The target is bacterial ribonuclease H.

Target sequence: MKQVDIFTDGSCLGNPGPGGWAAVLRYAGTQKELGGGFSGTTNNRMEILAVIEGLEALQEPCTVNLYTDSQYVRNAVEKKWLDSWQRNGWKTAARKPVKNKDLWLRLLPLLARHTVKFHWVRGHSGHPENELCDTIARGHASRGGLPPDTQAAG

Starting minibinder: QPPNGPFQDKVTSPQDEYERVTILTDPDGRRRRVRRVWKRDPSSPSGELELVEEEEEELPNLHQQ

Predicted structure:
């Protein structure tokens, strides 16, 4: 399997508000920078979407080193929340619908297709690729003409 | 060997409108920027997103001063 490094970040101006996402993929000296934005979204949605977009950009199963500073994504993966939600019908402990289910459902088949190793990085800690992702995500969040995130509740 | 390595440009978003900006940098430093916009046509039998805008531009090489 090919080995790919993927760096991701999400940004949102307000809560909710205009937001942006970014992913940077590196393979054998080739670099692919992805980005986009939405006029009304959340930081957590942009962080999950960046991971989805990075993995979706792969045309074949890969071994992936994926870098994110998202505590929300980290908790969902490391604390086995995704596993629990699949078993319990996507409900929280309070029996309310899990937020961002639409994005989690897109992520799950990607995690099954690839061999993904998550690397939890601290934001603004001198990782150039994550700093590039931050710049791209904030750039999209700050521009006009953004499409709506119709799946964002409220 | 695909010219983009293991990469593709595919959309699976449930949104009615989606925009993605991509910059691809080759090992020799050549850079291309592509902006794509997809929109869902409500009259389409499939209801899938359709590519409605595509702009491509070659950028300066990273080795330029």
């Amino acid at each position: 399997m090919k080995q790919v490094d993927i760096f991701t970040d999400g940004s949102c101006l307000g809560n909710p508000g205009p937001g942006g996402w970014a992913a940077v993929l590196r393979y054998a000296g080739t670099q692919k920078e992805l980005g986009g934005g939405f006029s009304g979204t959340t930081n957590n949605r942009m962080e999950i979407l960046a991971v989805i977009e990075g993995l979706e950009a792969l045309q074949e199963p890969c071994t992936v080193n994926l870098y994110t500073d998202s505590q929300y994504v980290r908790n969902a993966v490391e604390k086995k929340w995704l596993d629990s939600w699949q078993r319990n019908g996507w409900k929280t402990a309070a029996r309310k619908p899990v937020k961002n289910k639409d994005l989690w459902l897109r992520l799950l088949p990607l995690l099954a297709r690839h061999t993904v190793k998550f690397h939890w990085v601290r934001g603004h800690s001198g990782h150039p690729e994550n700093e590039l992702c931050d710049t791209i995500a904030r750039g999209h969040a700050s521009r006009g003409g953004l499409p709506p995130d119709t799946q964002a509740a409220g | 060997q695909p010219p983009n390595g293991p990469f593709q440009d595919k959309v699976t978003s449930p949104q009615d409108e989606y925009e993605r900006v991509t910059i691809l940098t080759d090992p020799d430093g050549r850079r291309r920027r592509v902006r794509r916009v997809w929109k869902r046509d409500p009259s389409s039998p499939s209801g899938e997103l359709e590519l409605v805008e595509e702009e491509e531009e070659e950028l300066p090489n990273l080795h330029q001063q």

The structures and all effects on binding described here come from computational prediction, not from laboratory tests.

Variant V21I, assessed against the target, shows a predicted loss in affinity. Val21, in the binder's first strand, makes a backbone hydrogen bond with target Gly35 and rests against His140. Isoleucine keeps both contacts, and binder Asp9 gains a salt bridge to target Lys32, so the contacts do not explain the loss.

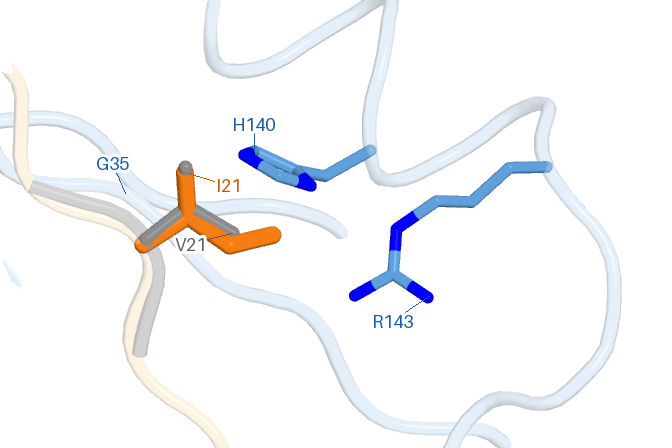
V21I near target Gly35, His140 and Arg143, with the old side chain in gray, the new one in orange and target residues in blue. The close-ups each come from a single predicted structure, whose polar contacts are dashed; the text goes by what most predictions agree on, which may be fewer bonds.

In a word, the prediction for F7L is worse. Phe7, in the binder's N-terminal loop, lies against target Leu25, Lys32 and Leu58. Of these, leucine reaches only Lys32, which suggests it is too small to cover the hydrophobic patch formed by the target's leucines.

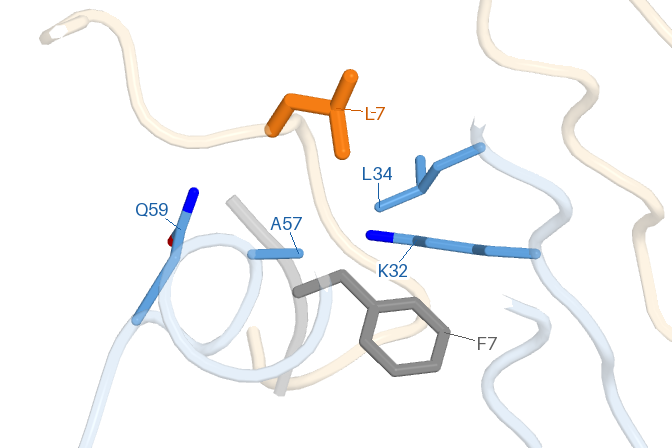
F7L near target Lys32, Leu34, Ala57 and Gln59, with the old binder superimposed on the new complex.

Given F7H, Y18S and L24Y, the variant is expected to bind far more weakly than the best design so far. No reliable complex is predicted. Histidine makes position 7 more polar, while serine removes the first-strand Tyr18 ring that covers target Phe38 and hydrogen-bonds to Glu53. Tyrosine adds bulk where binder Leu24 meets target Lys32. Any of these could contribute.

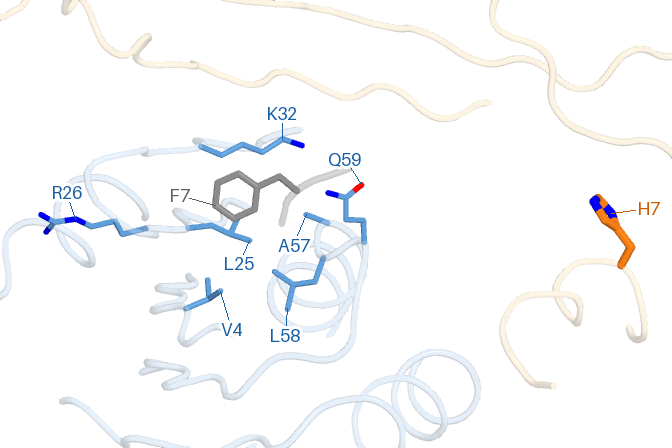
F7H near target Leu25, Lys32 and Leu58, with the variant superimposed on the earlier complex.

Carrying F7Y, Q15R and R20Q, the binder is greatly impaired in predicted binding. Its placement on the target becomes uncertain. Gln15, in the binder's loop, had touched target Phe38 and hydrogen-bonded to Asp149 and Thr150. Arg20, in the first strand, had lain against target Trp21 and formed a salt bridge with Glu53, which neutral glutamine cannot do. These changes cannot be separated from the hydroxyl added at position 7.

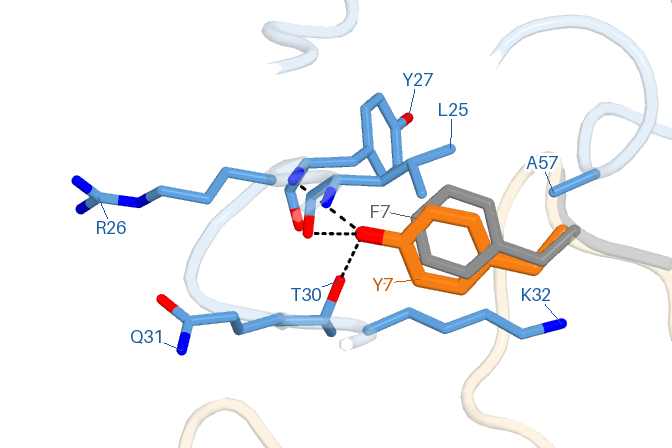
F7Y near target Leu25, Tyr27 and Lys32.

Variant Y18K brings a large predicted loss in affinity. It yields no trustworthy binding arrangement. Lysine might seem a good partner for target Glu53, but it gives up the ring that sits against Phe38. It also brings positive charge near target Arg106, which may be part of the problem.

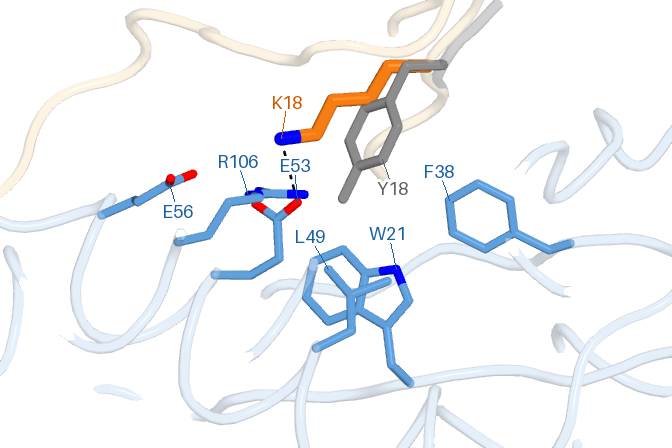
Y18K near target Phe38, Glu53 and Arg106.

The verdict on K10S, S13E and E19K is much worse predicted binding. The complex cannot be modelled with confidence. Binder loop residues Lys10 and Ser13 had only grazed target Glu56 and Arg106, respectively, whereas first-strand Glu19 had a salt bridge with target Arg143. Reversing that charge is a plausible cause, though it is not tested alone.

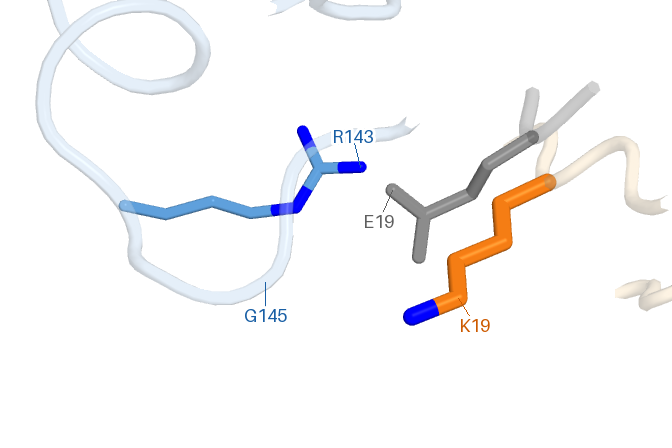
E19K near target Arg143 and Gly145.

With P6F, the variant is expected to roughly equal the best design so far in binding. Pro6, in the binder's loop, touches target Lys2, Tyr27 and Glu60 and makes a backbone hydrogen bond with Gln59. Phenylalanine keeps these and also reaches Val4, Leu58 and Cys62. The site accepts the ring, but wider contact brings no clear benefit.

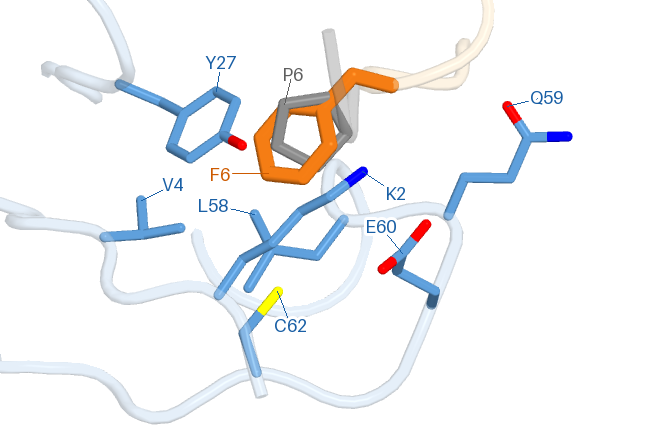
P6F near target Lys2, Val4, Tyr27, Leu58 and Cys62.

Carrying P6W, Q15K and I23G, the binder is predicted to be severely impaired. No dependable structure of the complex emerges. Tryptophan adds considerable bulk at position 6, and lysine replaces the hydrogen-bonding amide of Gln15. Binder Ile23 had met target Glu33 through both backbone and side chain, and glycine there could loosen the strand. The individual effects are unknown.

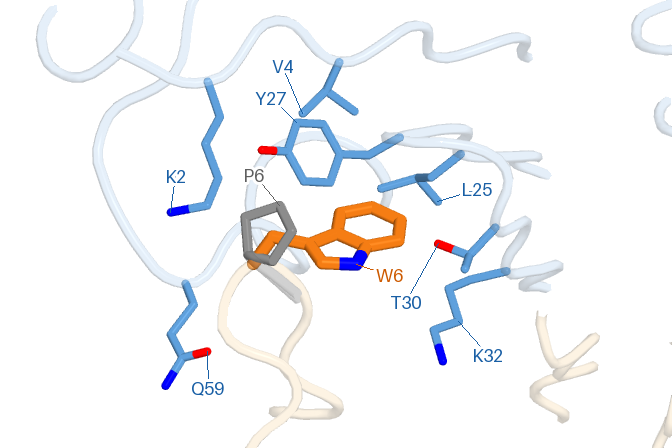
P6W near target Lys2, Leu25, Tyr27 and Gln59.

Variant F7Q gives a large drop in predicted affinity. It has no well-defined position on the target. A polar amide is presumably a poor cover for target Leu25 and Leu58. Together with F7L, this suggests that this arrangement of the loop needs both size and hydrophobicity at position 7.

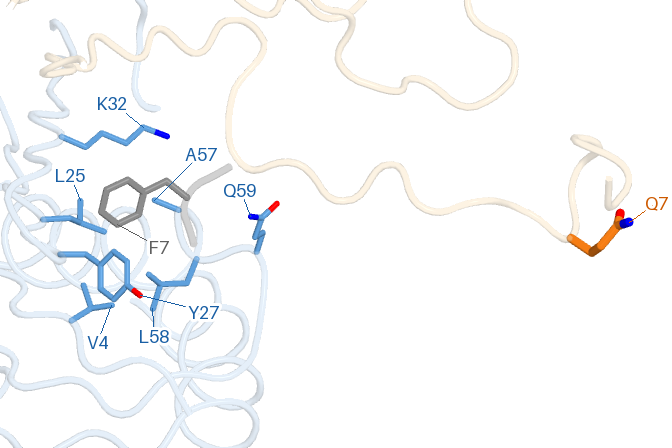
F7Q near target Leu25, Lys32 and Leu58, with the variant superimposed on the earlier complex.

Summed up in a word, predicted binding with P14G is better. Pro14, in the loop before the binder's first strand, had leaned on target Arg106. Glycine only brushes Gln151, while binder Asp9 gains a salt bridge to target Lys32. That bridge also appears with V21I, so it is an incomplete explanation, and a more flexible loop may simply settle more easily. P14G is carried forward.

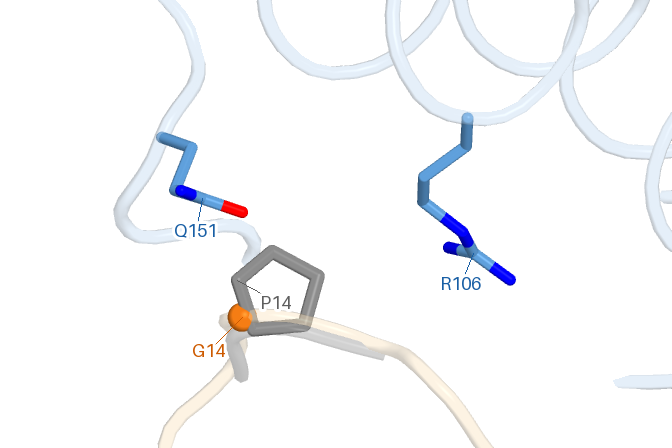
P14G near target Arg106 and Gln151.

Given T12Y, the variant is expected to fall short of the best design so far in binding. In that design, binder loop residue Thr12 hydrogen-bonds to target Glu56 and Arg106. Tyrosine still touches Glu56 and bonds to Arg106 through its backbone, but the hydrogen bond to Glu56 is gone. Binder Phe7 newly reaches target Tyr27, apparently without compensating. A short hydroxyl side chain seems better suited to this charged spot.

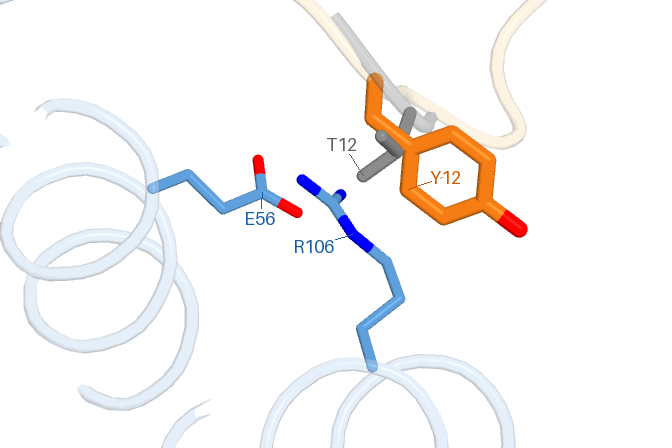
T12Y near target Glu56 and Arg106.

Carrying N4I, S13P and P27E, the binder is essentially unchanged in predicted binding. All are loop positions. Ile4 touches target Thr30 where asparagine had no stable partner, Pro13 makes a backbone hydrogen bond to Arg106, and Glu27 sits against Gly29 as proline did. Binder Phe7 gains target Tyr27, but Gln15 loses its hold on Asp149 and the Thr150 backbone. Gains and losses may cancel, and the changes are not kept.

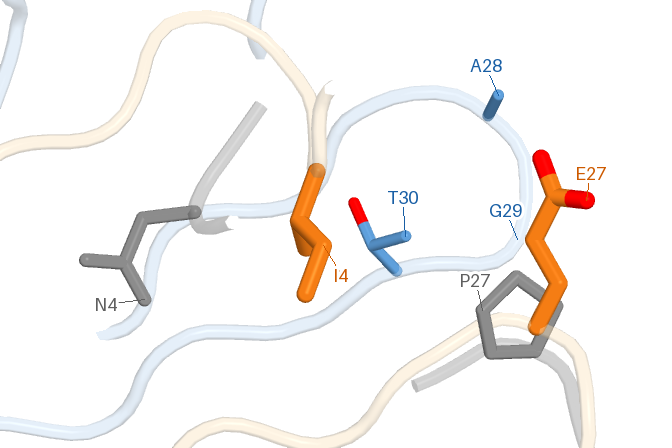
P27E and N4I near target Ala28, Gly29 and Thr30.

The variant with Q1S, Y18T and P27V shows little change in predicted affinity. Binder position 1 stays free of lasting contact, and Val27 still meets target Gly29. Thr18 keeps contact with target Phe38 but loses Glu53, while binder Phe7 gains Tyr27 and Ser13 gains a backbone hydrogen bond to Arg106. The Tyr18 ring and its hydrogen bond are thus dispensable in this combination, hinting that Y18K suffers from lysine's charge or shape. These changes are also set aside.

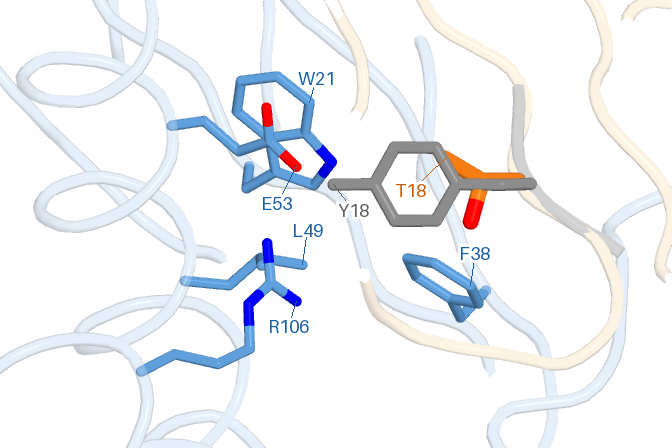
Y18T near target Phe38, Glu53 and Arg106.

For P6L, the one-word prediction is better. Leucine keeps proline's contacts with target Lys2, Tyr27 and Gln59 and extends to Leu58, Glu60 and Cys62, although binder Gly5 loses its backbone hydrogen bond to Gln59. Phenylalanine reached much the same residues without a gain, so leucine's shape may fit better, but the contacts do not settle this. P6L joins P14G in the best design so far.

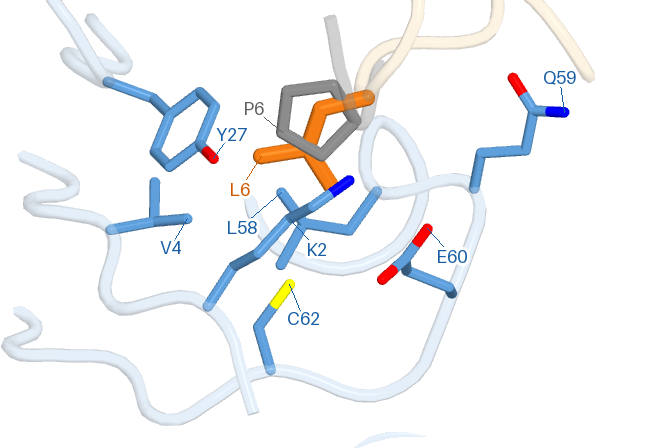
P6L near target Tyr27, Leu58, Glu60 and Cys62.

With F7Y, D9E and E19A, the variant is expected to bind far less well than the best design so far. No credible complex results. Tyrosine adds a hydroxyl to a ring lying against target Leu25, Thr30, Lys32 and Leu58. Glutamate lengthens the loop side chain paired with Lys32, and alanine removes the salt bridge to Arg143. The cause cannot be assigned to any one change.

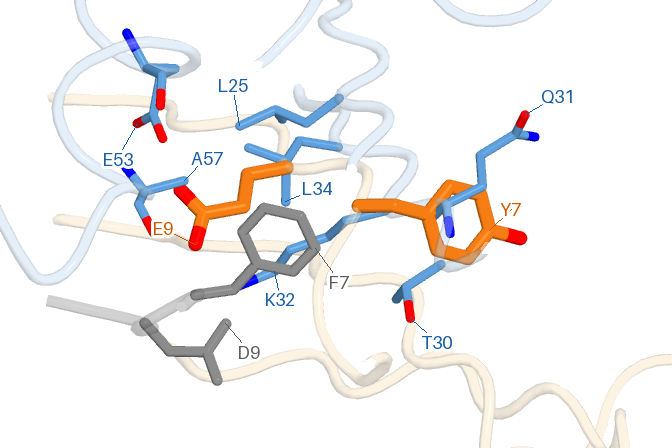
F7Y and D9E near target Leu25, Thr30 and Lys32, with the variant superimposed on the earlier complex.

Carrying N4I, L6N and P27E, the binder is improved in predicted binding. Its N-terminal loop rearranges. Asn4 had only skimmed target Gln59, but Ile4 lies against Leu25, Arg26, Tyr27, Thr30, Gln31 and Lys32, displacing binder Phe7 from much of that surface. Asn6 leaves leucine's site and hydrogen-bonds to target Lys32 through both side chain and backbone. Binder Gln1 and Pro3 now meet target Lys2, and Pro2 meets Tyr27, while Glu27 stays against Gly29.

N4I and P27E were neutral alongside S13P when position 6 was proline, so Ile4 and Asn6 may work together, though neither is tested alone. All three changes are carried forward.

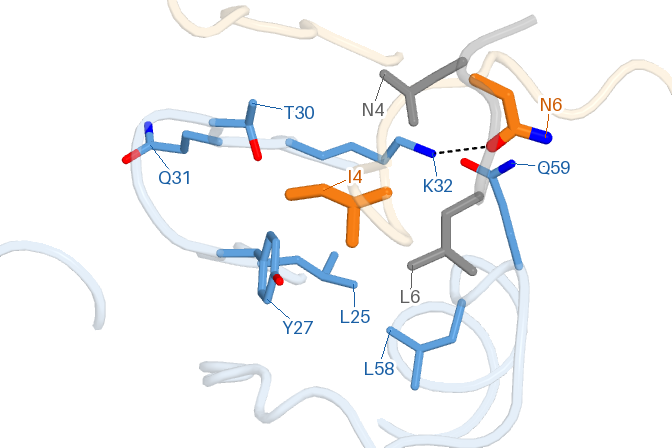
L6N and N4I near target Leu25, Tyr27, Lys32 and Gln59, with the old binder superimposed on the new complex.

The variant with G5F, N6V and S13D suffers a large predicted loss in affinity. Binder Gly5 had made a backbone hydrogen bond to target Gln59. Phe5 instead occupies much of Ile4's surface, including Leu25 and Tyr27, and Ile4 shifts to Lys2 and Gln59. Binder Gln1 and Pro3 lose target Lys2, and Pro2 loses Tyr27. Val6 cannot make asparagine's side-chain hydrogen bond to Lys32, and Asp13 loses serine's faint contact with Arg106. Competition for one patch may upset the loop, but the changes are not separated.

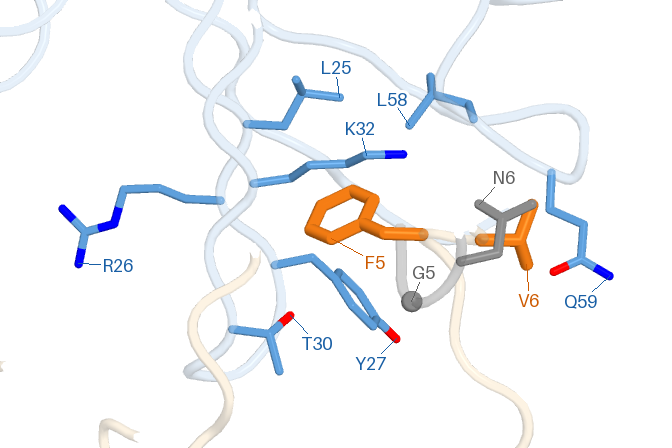
G5F and N6V near target Leu25, Tyr27, Lys32 and Gln59.

The best design overall differs from the start by N4I, P6N, P14G and P27E. It has a confidently modelled interface and is predicted to bind far better than the starting design.

Final sequence: QPPIGNFQDKVTSGQDEYERVTILTDEDGRRRRVRRVWKRDPSSPSGELELVEEEEEELPNLHQQ

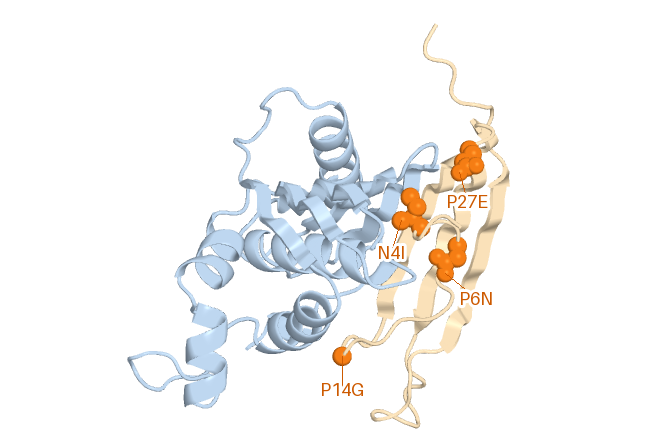
The final complex, with the target in pale blue, the binder in pale orange and side chains that differ from the start as orange spheres.

For this target, the predictions favor a binder strand that pairs through the backbone, with Val21, Ile23 and Thr25 bonding to target Gly35, Glu33 and Gln31. Valine is preferred over isoleucine at position 21. Around this strand, the best design keeps acidic Glu19 opposite target Arg143, basic Arg20 opposite Glu53, and the Gln15 amide against Asp149 and Thr150. Variants replacing these fare badly, though always with other changes present. Position 18 covers target Phe38 with tyrosine, or with threonine in one combination, and lysine is to be avoided there.

In the loop, the predictions favor a hydrophobic side chain on the patch around target Leu25, supplied first by Phe7 and finally by Ile4. In the final arrangement, Pro3 sits by target Tyr27 and Cys62, Gly5 bonds to Gln59, and polar Asn6 engages Lys32. Glycine is favored over proline at position 14 and threonine over tyrosine at 12, while position 27 appears tolerant. The predictions argue against shrinking the hydrophobic anchor or making it polar, and less firmly against placing a bulky competitor beside it.